Scientist: What surface does this antibody Fv cover on its target, the bacterial thiamine biosynthesis protein ThiS?

The target sequence is: MNAKTIGIILNGSEIHLKSNSLKELIDSLNLSEARFAVEINREIVPKSQIDNYTLNDKDEVEIVIAVGGG

The starting design is: VH: EVQLVQSGAEVKKPGASVKVSCKASGYTSIFYVIHWVRQAPGQGLEWIGGILTFLGYPYYRRKFQGRVTMTADTSTSTVYMELSSLRSEDTAVYYCARSDLTNNPRRHYFDYWGQGTLVTVSS VL: DVQVTQSPSSLSASVGDRVTITCRSSQSLLDSKGDNYLSWYLHKPGKAPQLLIYDASNRASGVPDRFSGSGSGTDFTLTISSLQPEDFATYYCLQSEFLPFTFGQGTKVEIK

A model of the two together, with the target as the first chain:
């Protein structure tokens, strides 16, 4: 069967996920009232792509909380 | 040997603020939340909130929204909880506790606890 | 807020007795991956709480075999198979599926 567990580097630390869905990862952090940006392997992931983004093992994910508005 | 060491007991008057620290030591991942839990005399445990330390992002129970501020100083591995506009019913032992999110970022169970900090609010 | 209700609120038991404490959640704590976000803690006066059981049924490191957890969804049970003198304490369950995280009201176990 498919290996469901993947290891990624999130903000410099290795974590293990039971799902390869970026949406599930973001939802799990309960950031609903925050403005945030996501980079994966040093490339920005637009908000429109989060819901359908599939993570790969060893992806380097960086989440940054935006300070203030624009 | 993960340890959470809290600052010492505090005595405060109503209307004042208190800031309790919680310093983490040992070989811990950086992917954790520090939660704050209190127990007033004769009462059960009450979750106040927590802070995603690597993001500096706090979650507050609504009851405390507006009176509590949680911050993290990653350079010293220390989290602070400040509670303002103190009332006599805020008298309690305040605990910090860790949840390690490394294996499941949704999974929050409190595997290590600080020794507790008694905050007494009396006129 | 998700309410978590423990039963009983207190009990008296003798060394060697089987003790059962229940925890009922107002919402299911089971996720789509089969994990239950319910944990159990032991708390003695003057000491920090101690984790006993996580994910409903997993014993934390160093916790004796006499402690076991079971249940899923909304109904959970902590069982102490043979009560020991050091088990005199107040026990709490915690739901951590929904913010705010909420503790049960506690169950005080007194040794007869």

Colleague: It covers a hydrophobic patch formed by strands, a helix and loops, including Leu10, Ile15, Leu17, Leu25, Leu29, Leu31, Ile63 and Ile65, along with polar residues such as Lys18, Glu24 and Asn30. Target residues have no prefix, while H: and L: mark the binder's heavy and light chains, each numbered sequentially. All structures and outcomes here are a model's predictions, plausible but unverified by measurement.

Scientist: In the starting design, H:Phe31 rests against Leu10, Ile15 and Leu29, and H:Tyr57 against Leu31 and Ala34. Is binding lower or higher after H:Phe31→Pro with H:Tyr57→Arg?

Colleague: Lower, by prediction, so the start remains the running best. The variant cannot be placed reliably. Removing two aromatic rings from hydrophobic surface probably hurts, but their shares cannot be separated.

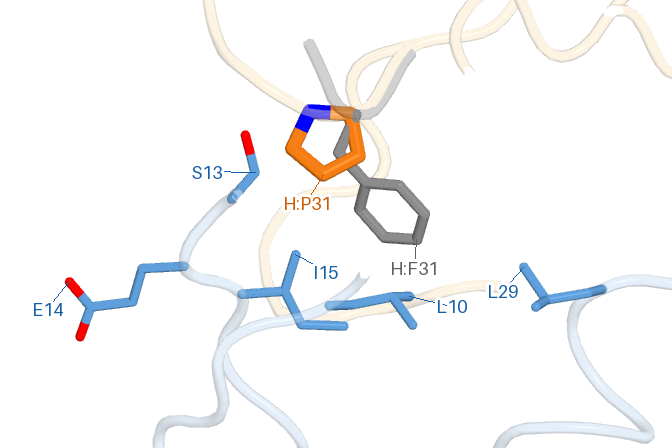
H:Phe31→Pro beside Leu10, Ile15 and Leu29, with the old side chain gray, the new one orange and target residues blue. Dashes in these pictures mark polar contacts in a single prediction; the discussion ignores those that don't recur across predictions.

Scientist: The next trial pairs H:Tyr57→Phe, beside Leu31 and Ala34, with L:Asp35→Trp, which replaces a salt-bridge partner of Lys18. What happens to complex formation?

Colleague: It is predicted to be disfavoured, and neither edit is kept. No dependable pose emerges. Tryptophan cannot pair its way to the lysine's charge, though losing the tyrosine hydroxyl may also matter.

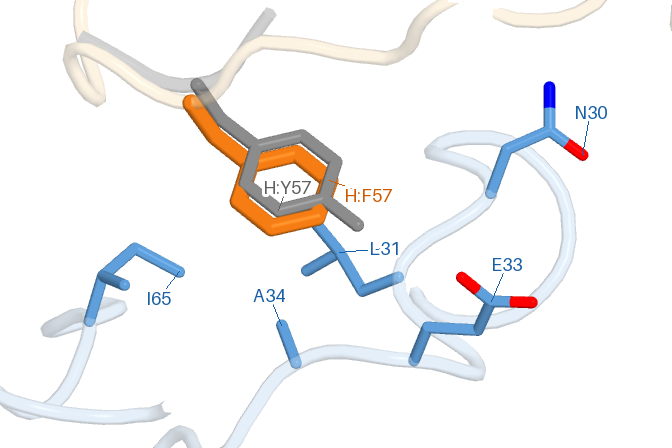
H:Tyr57→Phe near Leu31, Ala34 and Ile65.

Scientist: Does H:Tyr57→Ser alone, removing the ring that meets Leu31 and Ala34, lose or gain affinity?

Colleague: It loses predicted affinity and is dropped. Its placement is uncertain, but serine is probably too small and polar to cover those residues.

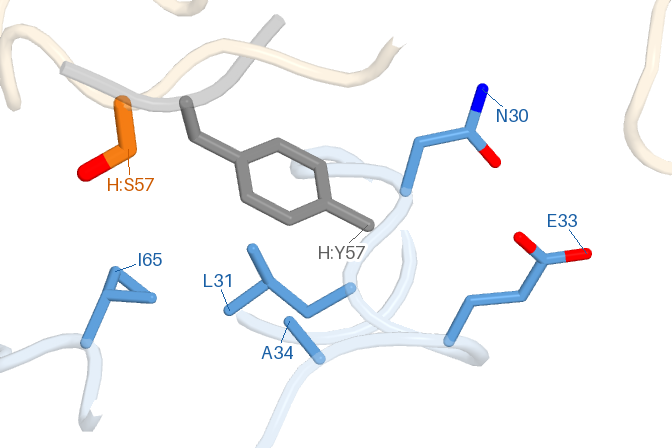
H:Tyr57→Ser near Asn30, Leu31 and Ala34.

Scientist: H:Ile30 lies against Ser13, and H:Phe54 against Leu10 and Asn11. Is binding lower or higher after H:Ile30→Asn with H:Phe54→Ser?

Colleague: Much higher in the prediction, making this the running best. H:Asn30 only grazes Ser13 and H:Ser54 only grazes Asn11, while H:Leu55 gains contact with Asn11. Smaller or more polar side chains may suit this polar edge and let the neighbouring leucine settle, but neither edit can be credited alone.

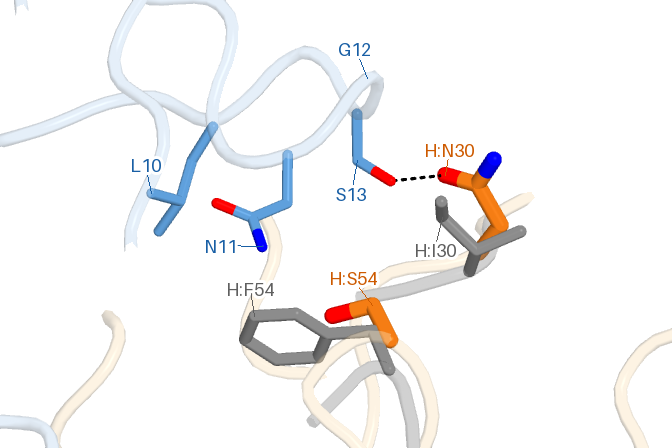
H:Ile30→Asn and H:Phe54→Ser beside Leu10, Asn11 and Ser13.

Scientist: H:Pro105 nestles against Leu17, Leu25 and Ser28, and L:Asp35 pairs with Lys18. What do you predict for complex formation with H:Pro105→Gln and L:Asp35→Gln?

Colleague: It is expected to be disfavoured, so the running best stands. The pose shifts: H:Gln105 contacts Leu17, Glu24 and Leu25 and hydrogen-bonds to the Leu25 backbone, while H:Phe31 reaches Leu25 and H:Leu52 meets Leu29. L:Gln35 has no steady partner. These additions apparently fail to repay the loss of the salt bridge, proline's rigidity, or both.

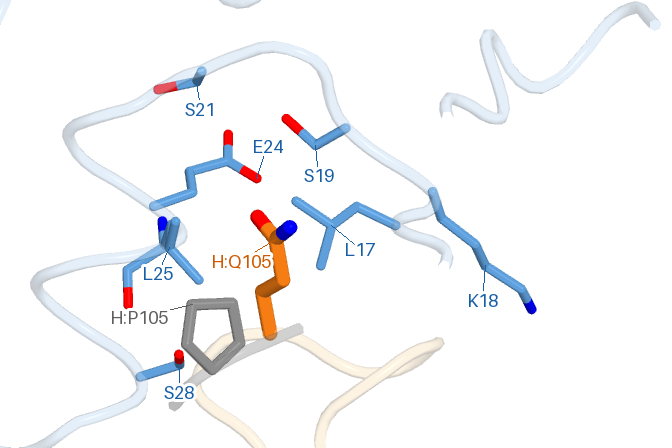
H:Pro105→Gln among Leu17, Glu24, Leu25 and Ser28.

Scientist: H:Leu52 just brushes Leu29, and H:Pro105 sits on Leu17, Leu25 and Ser28. Does H:Leu52→Tyr with H:Pro105→Ser lose or gain affinity against the running best?

Colleague: It loses modelled affinity, and both are discarded. H:Tyr52 lies on Leu29 and hydrogen-bonds to its backbone and to Asn30, but H:Tyr59 loses its own bond to that backbone. H:Ser105 bonds to Ser28 without covering the leucines. Trading hydrophobic contact for hydrogen bonds may be unprofitable, since polar groups must first shed water.

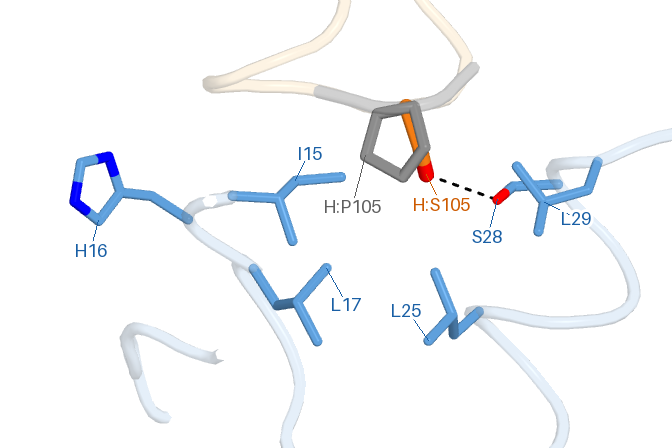
H:Pro105→Ser near Leu17, Leu25 and Ser28.

Scientist: L:Asp35 pairs with Lys18, and L:Leu99 touches Asn30. Is binding lower or higher after L:Asp35→Leu with L:Leu99→Tyr?

Colleague: Far lower, as computed, so neither carries forward. There is no trustworthy pose to inspect. Leucine removes the charge facing Lys18, and tyrosine might crowd Asn30.

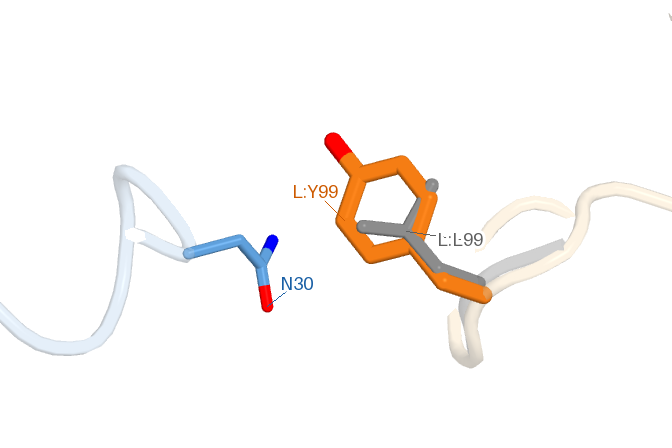
L:Leu99→Tyr beside Asn30.

Scientist: H:Thr102 makes a backbone-to-backbone hydrogen bond with His16. How should H:Thr102→Ser affect complex formation?

Colleague: It is predicted to be favoured, and the edit joins the running best. The backbone bond persists, and H:Leu55 picks up contact with Leu31. Dropping threonine's methyl group may ease the loop's fit, but the local contacts do not explain the gain.

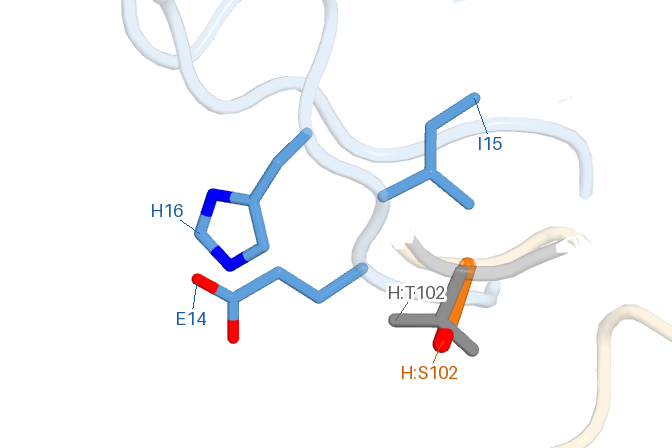
H:Thr102→Ser alongside Glu14, Ile15 and His16.

Scientist: H:Ser54 grazes Asn11, and H:Asn104 scarcely reaches His16 and Lys18. Is affinity lost or gained with H:Ser54→Arg and H:Asn104→Asp?

Colleague: A loss is predicted, so both are set aside. H:Arg54 contacts Asn11 and hydrogen-bonds to Ser13, and H:Asp104 forms a salt bridge with Lys18. H:Leu52 and L:Lys33 gain contacts too. However, H:Leu55 leaves Ile63 and Ile65, and H:Tyr59 loses its bond to Leu29, which probably outweighs the additions.

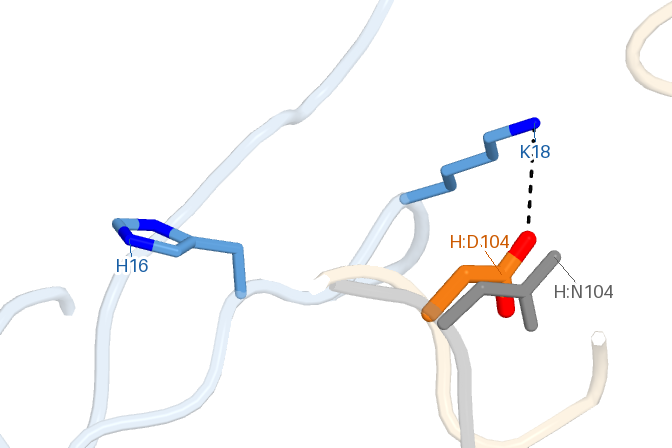
H:Asn104→Asp near His16 and Lys18.

Scientist: H:Leu55 spans Asn11, Leu31, Ile63 and Ile65, while H:Asn103 now only skims His16. Is binding lower or higher after H:Leu55→Ile with H:Asn103→Gly?

Colleague: Lower in the model, leaving the running best unchanged. H:Ile55 retains only Ile63 and Ile65, and H:Gly103 still skims His16. Isoleucine's branching nearer the backbone may cover the patch less well, or glycine may loosen the loop.

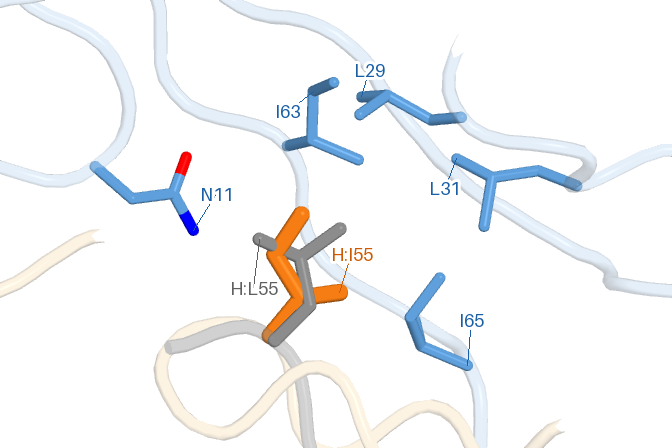
H:Leu55→Ile among Asn11, Leu31, Ile63 and Ile65.

Scientist: H:Arg106 leans on Ser28, and L:Asp35 pairs with Lys18. Predict complex formation after H:Arg106→Leu with L:Asp35→Ser.

Colleague: It is expected to be strongly disfavoured, and neither edit stays. H:Leu106 still touches Ser28 and H:Leu52 meets Leu29, but L:Ser35 makes no lasting target contact. The missing salt bridge is a plausible cause, as is losing positive charge near Glu24.

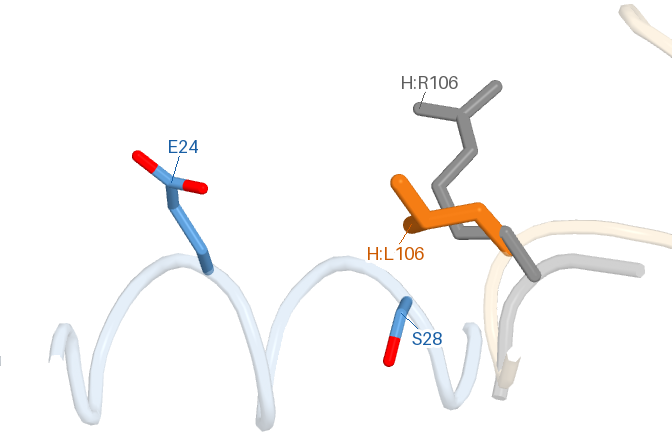
H:Arg106→Leu beside Glu24 and Ser28.

Scientist: H:Tyr57 now covers Leu31, Ala34 and Ile65. Does H:Tyr57→Arg by itself lose or gain affinity?

Colleague: It loses predicted affinity and is not kept. Arginine touches Leu31 and hydrogen-bonds to the Asn30 backbone, but gives up Ala34 and Ile65, while H:Leu55 loses Leu31. A flexible, charged chain seems a poor substitute for tyrosine's flat ring here.

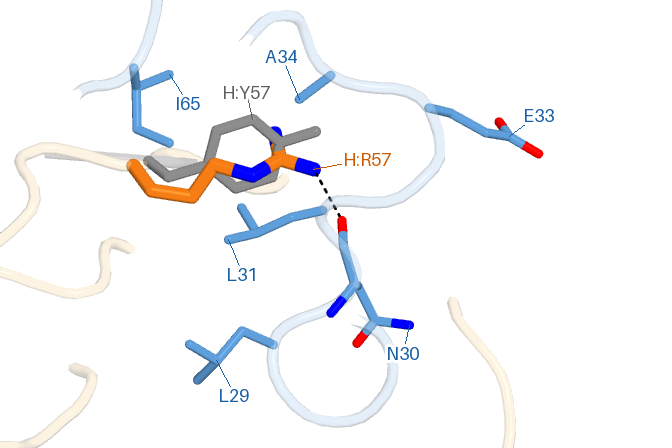
H:Tyr57→Arg near Asn30, Leu31, Ala34 and Ile65.

Scientist: H:Tyr59 hydrogen-bonds to the Leu29 backbone, and both it and L:Leu99 touch Asn30. Is binding lower or higher after H:Tyr59→Val with L:Leu99→Asn?

Colleague: Predicted binding is far lower, so the running best holds. The pose is unresolved. Valine has no hydroxyl for that bond, and the pair may leave Asn30 poorly covered.

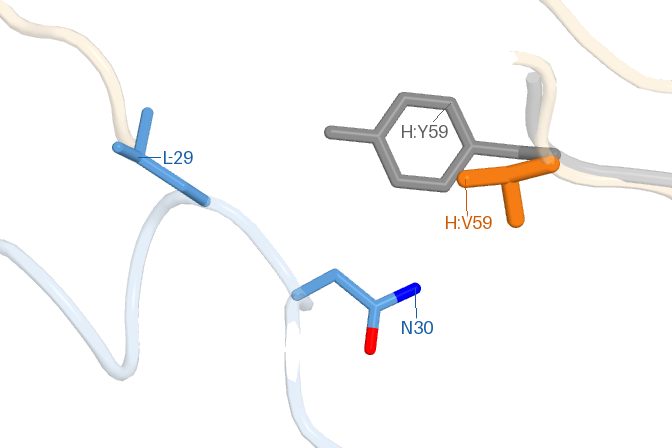
H:Tyr59→Val beside Leu29 and Asn30.

Scientist: H:Tyr57 lies over Leu31, Ala34 and Ile65, and H:Ser102 bonds to His16 through the backbone. What do H:Tyr57→Trp and H:Ser102→Arg do to complex formation?

Colleague: They are predicted to disfavour it strongly, and both are dropped. No reliable placement results. Both side chains grow, so crowding at either site is possible.

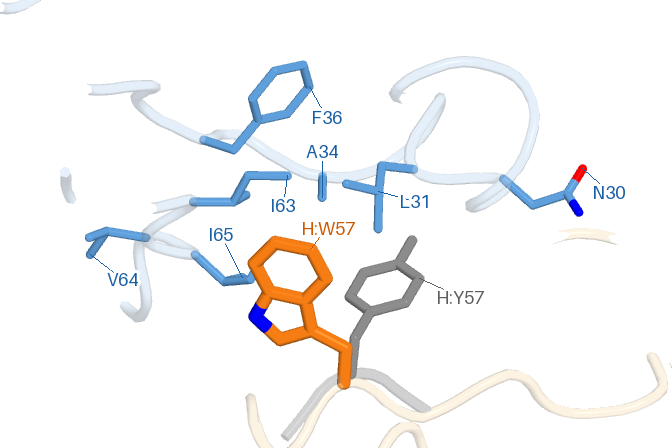
H:Tyr57→Trp among Leu31, Ala34, Phe36 and Ile65.

Scientist: H:Phe31 contacts Leu10, Ser13, Ile15 and Leu29, and L:Lys33 forms a salt bridge with Glu24. Does H:Phe31→Leu with L:Lys33→Asp lose or gain affinity?

Colleague: It gains predicted affinity and becomes the running best. H:Leu31 keeps Leu10 and Ile15, L:Asp33 rests against Lys18 instead of pairing with Glu24, and H:Leu55 loses the target's Leu31. The contacts alone do not explain the gain. Extra negative charge near Lys18 may help, or leucine may fit more easily.

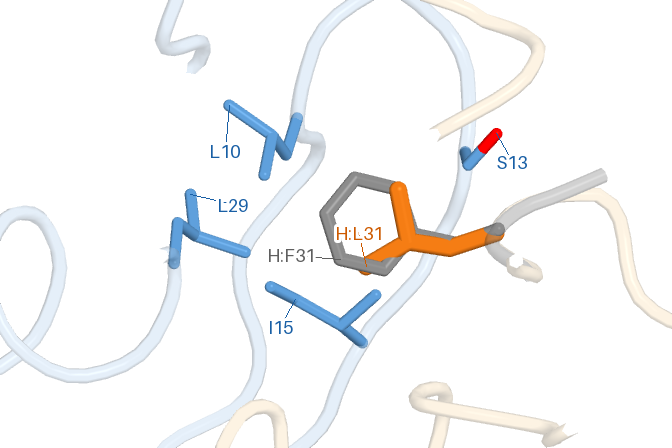
H:Phe31→Leu beside Leu10, Ser13, Ile15 and Leu29.

Scientist: Which design is best overall?

Colleague: That one, which is predicted to bind far better than the start. It carries H:Ile30→Asn, H:Phe31→Leu, H:Phe54→Ser, H:Thr102→Ser and L:Lys33→Asp, and its interface is modelled with confidence.

Its sequence is: VH: EVQLVQSGAEVKKPGASVKVSCKASGYTSNLYVIHWVRQAPGQGLEWIGGILTSLGYPYYRRKFQGRVTMTADTSTSTVYMELSSLRSEDTAVYYCARSDLSNNPRRHYFDYWGQGTLVTVSS VL: DVQVTQSPSSLSASVGDRVTITCRSSQSLLDSDGDNYLSWYLHKPGKAPQLLIYDASNRASGVPDRFSGSGSGTDFTLTISSLQPEDFATYYCLQSEFLPFTFGQGTKVEIK

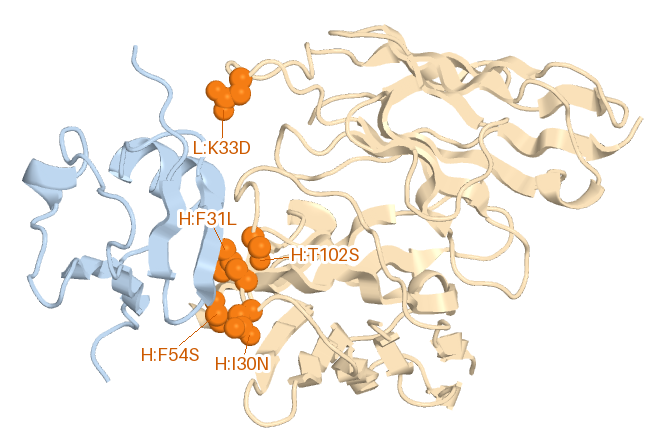
The whole final complex, with the target pale blue, the binder pale orange and side chains that differ from the start as orange spheres.

Scientist: So what does this target want from a binder?

Colleague: The predictions favour well-fitted hydrophobic cover: H:Leu31 on Leu10 and Ile15, H:Leu55 on Ile63 and Ile65, H:Tyr57 on Leu31, Ala34 and Ile65, and H:Pro105 against Leu17 and the helix. The case for H:Tyr57 is clearest, because serine and arginine each fare worse as lone edits.

Around that core, they favour hydrogen bonds to the target's backbone, from H:Tyr59 to Leu29 and from the backbone of a small H:Ser102 to His16. Compact polar residues, H:Asn30 and H:Ser54, suit the edge as a pair, and L:Leu99 covers Asn30. Charges are matched, with L:Asp33 and L:Asp35 at Lys18 and H:Arg106 pairing with Glu24. Every variant lacking L:Asp35 fares worse, although each carries a second edit.

The predictions argue against enlarging H:Tyr57 and H:Ser102 together, against replacing both residues that cover Asn30, and against adding hydrogen bonds or salt bridges at the expense of hydrophobic cover.